Researcher: The target is Immunity protein 50, from Thermoactinomycetaceae.

Its sequence: MDYLEMKGLIRSLDYIFDIHFHIDMPYQGLHDPETTPIVDLKGLFLEENRKYEAHIRFIGVGGFYINGFWHGNSPTLDLIDRGEEGWEQRYELDDVEGDIQLYCDKVEVISVKESEILIEKGIIDTKQ

The starting minibinder: LSPAERIRIALIKGFGFDKPENADLKAQVKVESEPKDGRITFYFDLPPGLDFDKVLDIVYSVLQ

Everything we say about structures and binding comes from computed predictions, not measurements.

What does R39K+F52V do to the starting design?

Modeller: That mutant is expected to be a weaker binder. It keeps a positive charge at position 39, in the binder's second strand, and removes a ring at position 52, in its third helix. Neither design can be placed reliably on the target, so contacts cannot explain the difference. The starting design remains the template, the best so far, on which the next swap is made.

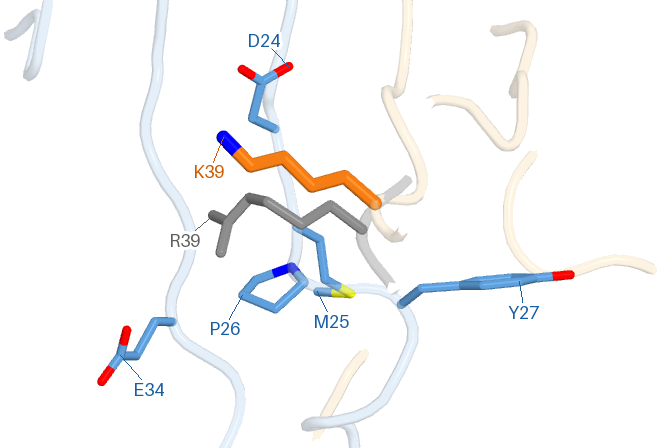
The R39K swap, with the old side chain in gray, the new in orange, and target residues including Asp24, Met25 and Pro26 in blue. Throughout, dashed lines are the polar contacts of just the one model drawn; the text follows the consensus of the predictions, so the two can differ.

Researcher: What about V59F, in the third helix?

Modeller: It is expected to give a stronger binder, and becomes the template. With Val59 the binder's placement is uncertain, whereas Phe59 rests against the target's Ile23 and Met25. The larger ring probably covers a hydrophobic patch that valine is too short to span.

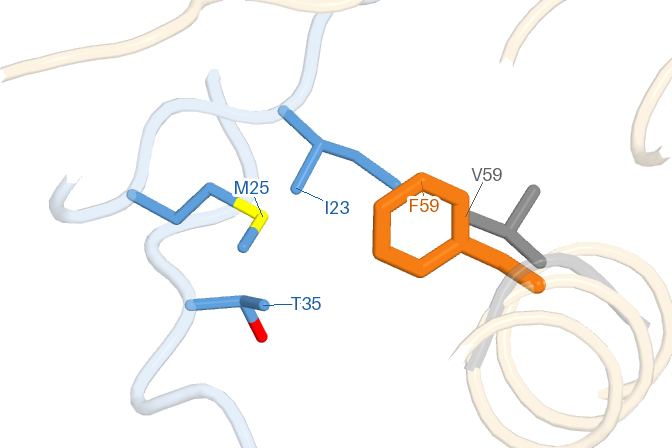
The V59F swap beside target Ile23, Met25 and Thr35.

Researcher: And P35V+F59V, which changes the first strand and restores that valine?

Modeller: A weaker binder is expected, so the template stays. The binder's Val35 touches target Tyr27, as its proline does. Val59 reaches target Ile23 but not Met25, and the binder's Tyr60 loses its hydrogen bond to target Thr35. Given the V59F result, losing the ring is the likely cause, though P35V may contribute.

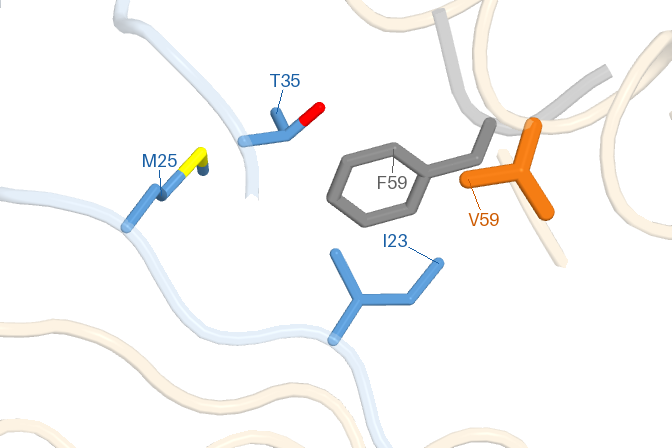
The F59V swap with target Ile23, Met25 and Thr35.

Researcher: How does F44A fare, in the second strand?

Modeller: This mutant is expected to be a much weaker binder, and is dropped. The binder's Phe44 pairs its backbone with that of target Phe21, while its ring lies against target Phe21 and Ile23. With alanine, no reliable binding arrangement emerges. Alanine can still form backbone hydrogen bonds, which suggests that the pairing needs support from side-chain packing.

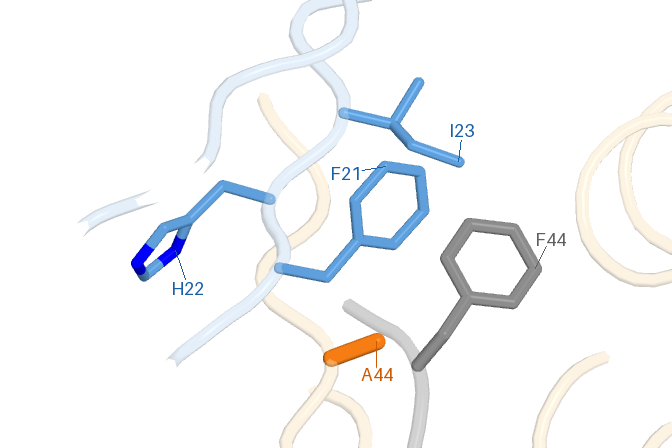
The F44A swap near target Phe21, His22 and Ile23.

Researcher: What happens with F42A, on the same strand?

Modeller: Again, it is expected to be a far weaker binder. The binder's Phe42 makes a backbone hydrogen bond with target Ile23 and leans on target Met25, while the alanine mutant has no dependable placement. Alternate residues of a strand point the same way, so the binder's Phe42 and Phe44 probably form a shared hydrophobic face. Both stay.

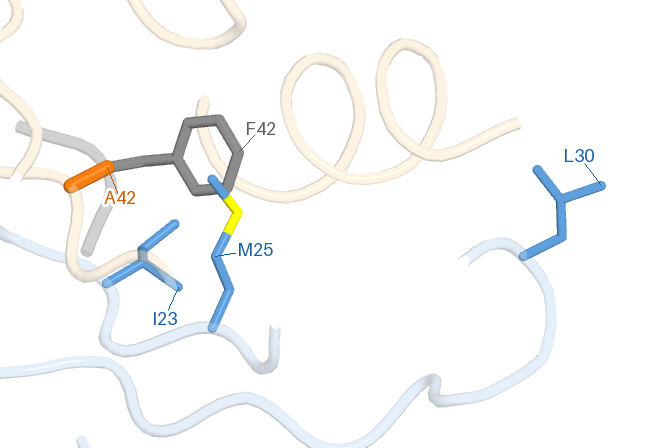
The F42A swap near target Ile23, Met25 and Leu30.

Researcher: What does L63F do, near the end of the third helix?

Modeller: Predicted binding is about the same. The binder's Leu63 touches target Met25, and phenylalanine keeps that contact while also reaching target Pro33. The added contact brings no clear benefit, perhaps because leucine already covers the useful surface. The template keeps leucine.

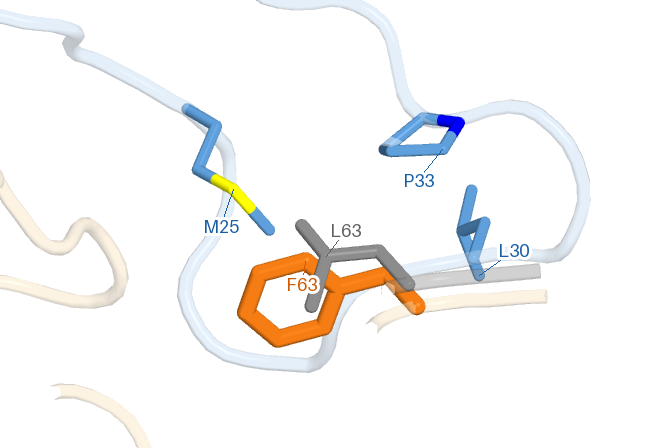
The L63F swap alongside target Met25, Leu30 and Pro33.

Researcher: Back in the second strand, what about F42T?

Modeller: The mutant is expected to be a weaker binder, so Phe42 remains. Threonine preserves the backbone hydrogen bond to target Ile23 but gives up the packing against target Met25. Its branched side chain generally suits strands, yet it seems too small and polar to replace the ring.

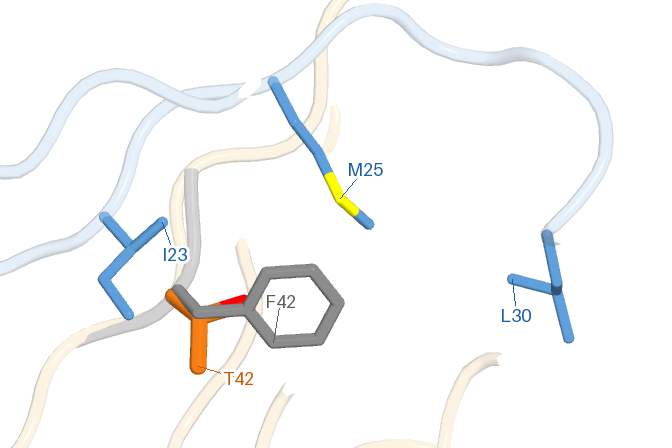
The F42T swap with target Ile23, Met25 and Leu30.

Researcher: And next door, Y43S?

Modeller: This one is expected to be a much stronger binder. The binder's Tyr43 lies against target His22, whereas serine forms a hydrogen bond with it. This position points to the opposite side of the strand from the neighbouring phenylalanines, and a compact hydroxyl side chain may meet the histidine more comfortably than a bulky ring. The template now carries V59F+Y43S.

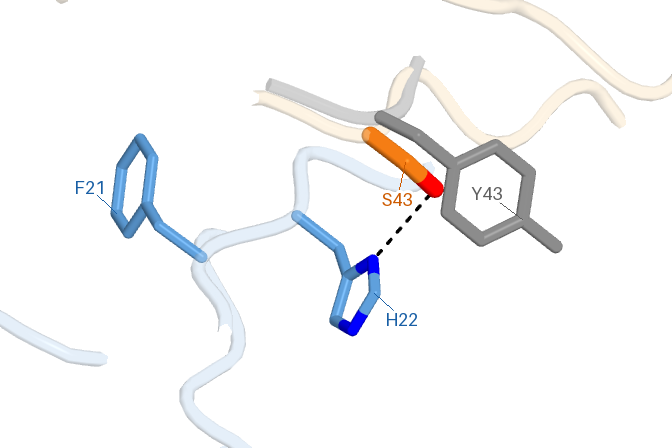
The Y43S swap beside target Phe21 and His22.

Researcher: How does I40Y compare with that template?

Modeller: A much weaker binder is expected, and the swap is discarded. The binder's Ile40, early in the second strand, pairs with the backbone of target Met25 and nestles against target Met25 and Tyr27. Tyrosine retains the backbone bond and the Tyr27 contact but loses the packing on Met25. Elsewhere, the binder's Leu63 gains contact with target Leu30, which apparently does not compensate.

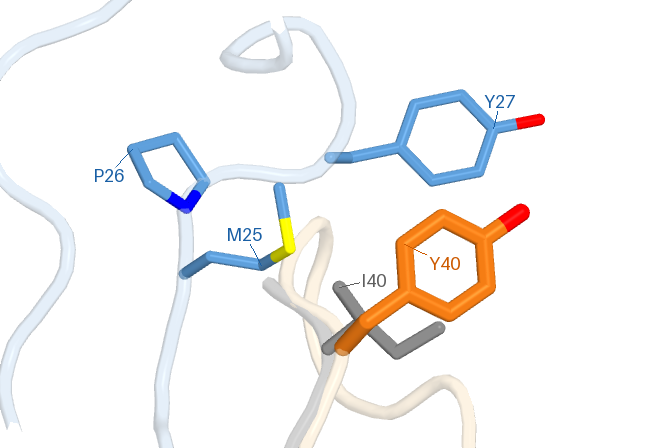
The I40Y swap near target Met25, Pro26 and Tyr27.

Researcher: What comes of F42N?

Modeller: It is expected to be a far weaker binder. Asparagine keeps the backbone pairing with target Ile23 and adds a hydrogen bond to that residue's backbone, but the contact with target Met25 disappears. Together with alanine and threonine, this suggests that the binder's position 42 needs hydrophobic bulk, which extra hydrogen bonding does not replace. Phenylalanine stays.

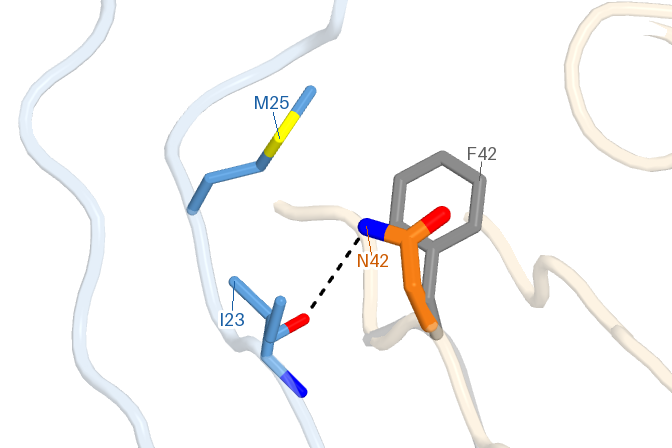
The F42N swap beside target Ile23 and Met25.

Researcher: In the third helix, what does F59L do?

Modeller: Leucine is expected to make a much weaker binder, so the template keeps Phe59. The ring touches both Ile23 and Met25 on the target, while leucine, like valine, touches only Ile23. Being hydrophobic appears insufficient here without the size and shape to bridge the patch.

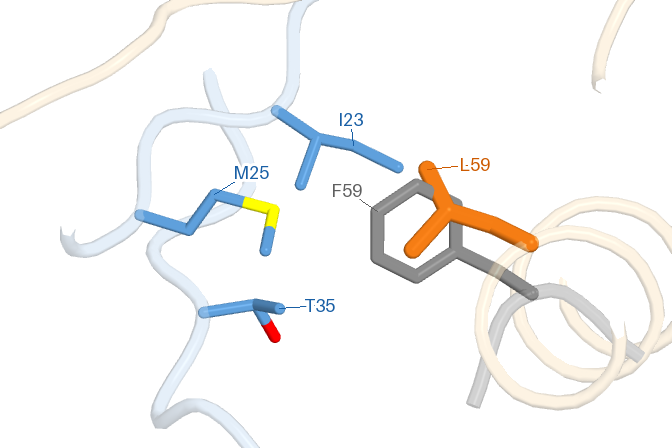
The F59L swap with target Ile23, Met25 and Thr35.

Researcher: What about I40F?

Modeller: That mutant is also expected to be a far weaker binder. Like tyrosine, phenylalanine holds the backbone bond to target Met25 and the contact with target Tyr27, but no longer packs against the methionine. Since it has no hydroxyl, the aromatic shape is the likelier problem in both mutants. The binder keeps Ile40.

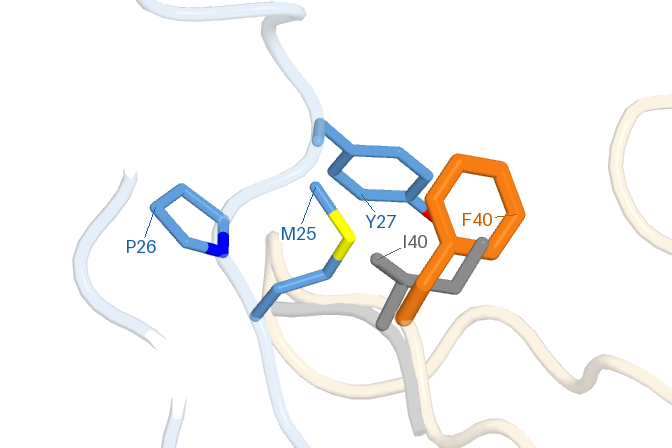
The I40F swap alongside target Met25, Pro26 and Tyr27.

Researcher: And F44Y, which adds a hydroxyl to the ring?

Modeller: A much weaker binder is expected, and Phe44 is retained. Tyrosine shows the same backbone bond to target Phe21 and the same packing against target Phe21 and Ile23, so the contacts do not explain the drop. One possibility is the cost of burying a hydroxyl in hydrophobic surroundings without a partner.

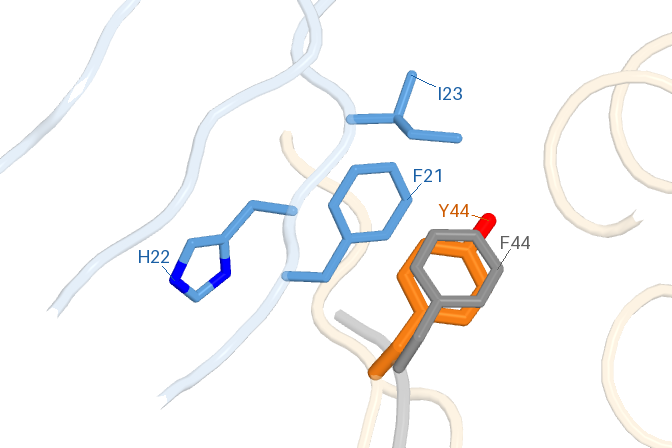
The F44Y swap near target Phe21, His22 and Ile23.

Researcher: How does R39H+F52Y turn out?

Modeller: Together, these swaps are expected to give a stronger binder, and both enter the template. The binder's Arg39 forms a salt bridge with target Asp24 and touches target Met25. Histidine instead hydrogen bonds to Asp24 and the Met25 backbone, and fits against both residues and target Pro26.

In the helix, Tyr52 keeps phenylalanine's contacts with target Phe21 and Phe64 and gains a backbone-to-backbone hydrogen bond with the latter. The binder's Asp53 also gains a hydrogen bond to the backbone of target Gly63. Both regions seem to fit more closely, but neither swap appears alone, so the credit cannot be assigned.

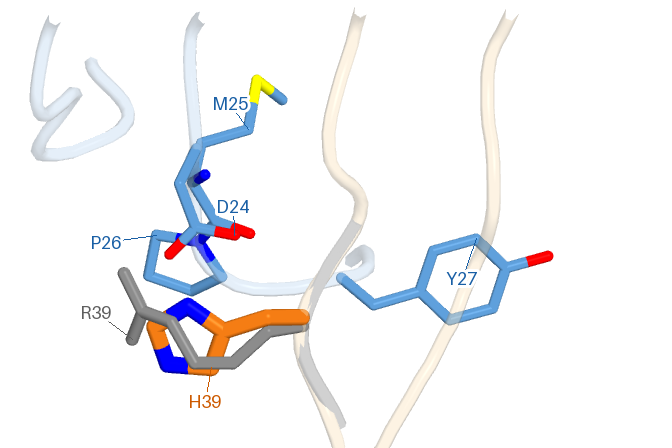
The R39H swap with target Asp24, Met25, Pro26 and Tyr27.

Researcher: What does L63I do in this template?

Modeller: It is expected to bind about equally well. Isoleucine touches target Met25 just as leucine does. Taken with the phenylalanine mutant, this suggests that the end of the binder's helix accepts several hydrophobic shapes. Leucine stays.

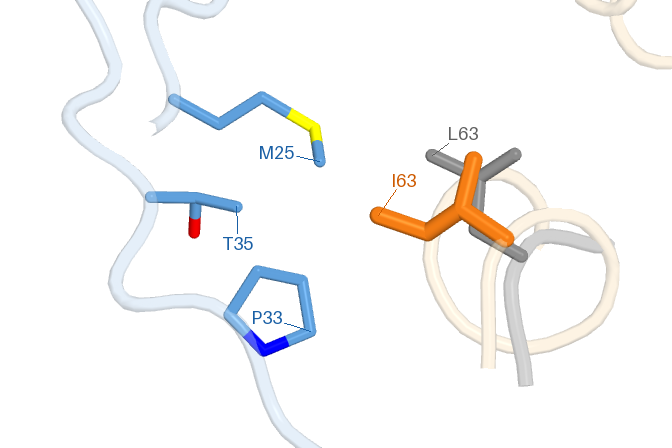
The L63I swap near target Met25, Pro33 and Thr35.

Researcher: And S33A, in the first strand?

Modeller: Expected binding is essentially unchanged. Neither serine nor alanine at the binder's position 33 makes a lasting contact with the target, so the hydroxyl probably matters little to the interface. The swap is not carried forward.

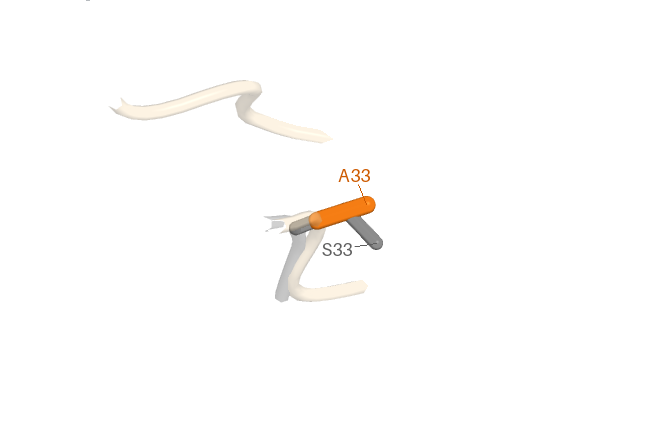
The S33A swap, with no target residue close enough to be drawn.

Researcher: What happens with S43T?

Modeller: The mutant is expected to be a comparable binder, so serine remains. Threonine keeps the hydrogen bond to target His22 and also presses against it, while the binder's Phe44 loses its own contact with that histidine. These changes may offset each other, and either small hydroxyl side chain seems to serve.

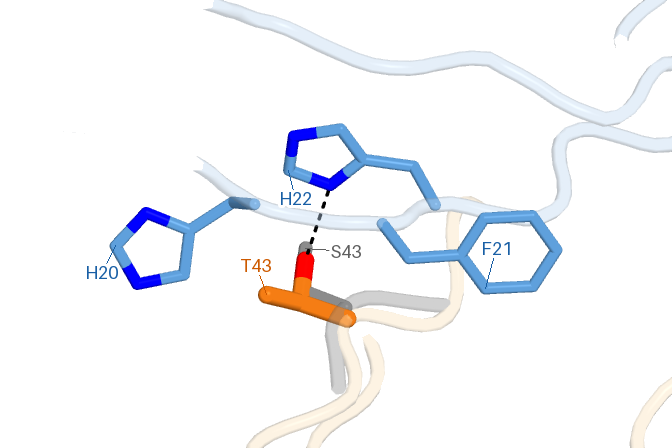
The S43T swap beside target His20, Phe21 and His22.

Researcher: What about P35N+L56F, in the first strand and third helix?

Modeller: Neither a stronger nor a weaker binder is expected, and the template stands. The binder's Pro35 rests on target Tyr27, which asparagine only grazes. Its Leu56 contacts target Phe21, Ile23 and Pro37, and phenylalanine trades Phe21 for target Thr35. The binder's Tyr60 leaves Thr35 and hydrogen bonds to target Asp32, while its Phe59 loses contact with target Met25. Gains may balance losses, but the separate effects of the swaps are unknown.

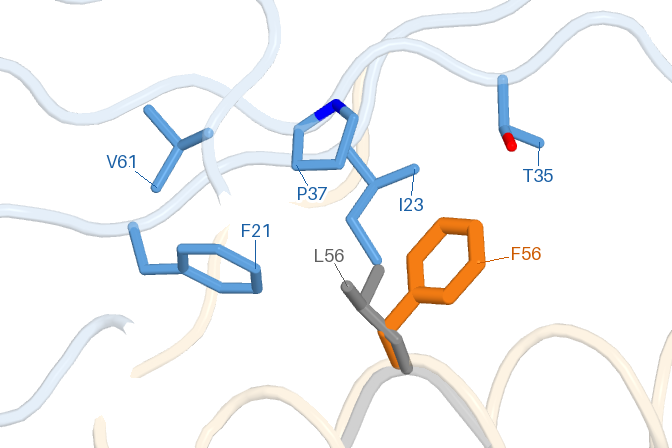
The L56F swap among target Phe21, Ile23, Thr35 and Pro37.

Researcher: Which design is best overall?

Modeller: The template carrying R39H+Y43S+F52Y+V59F. It is expected to be a much stronger binder than the starting design, and its interface is predicted with confidence.

Its sequence: LSPAERIRIALIKGFGFDKPENADLKAQVKVESEPKDGHITFSFDLPPGLDYDKVLDIFYSVLQ

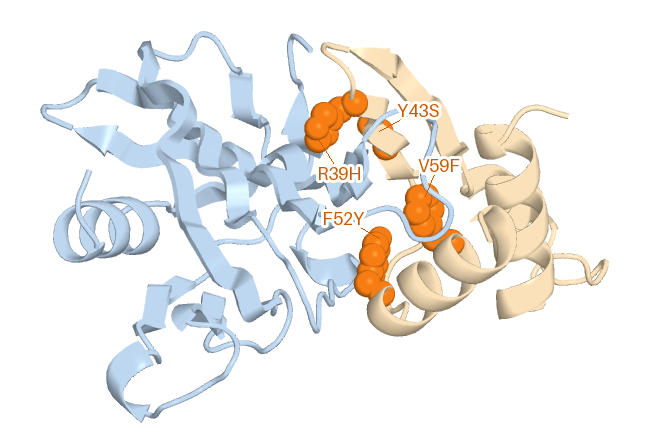
The whole final complex, with the target in pale blue, the binder in pale orange and side chains that differ from the start as orange spheres.

Researcher: So what does this target want from a binder?

Modeller: The predictions favor a strand that pairs with the target's backbone, with binder positions 40, 42 and 44 opposite target Met25, Ile23 and Phe21. They prefer isoleucine at 40 and phenylalanine at 42 and 44. On the strand's other face they favor polar partners, especially serine or threonine at 43 for target His22, while the binder's His39 and Thr41 hydrogen bond to target Asp24.

From the binder's third helix, they favor Phe59 spanning target Ile23 and Met25, and accept leucine, isoleucine or phenylalanine at 63. The binder's Tyr52, beside target Phe21 and Phe64, is supported only as a pair with His39.

The predictions argue against aromatic rings at binder position 40, small or polar residues at 42, tyrosine at 43, alanine or tyrosine at 44, and valine or leucine at 59. Several of those mutants keep their backbone hydrogen bonds, so the favored design combines strand pairing with side chains that fit the target's hydrophobic surface closely, particularly around its Met25.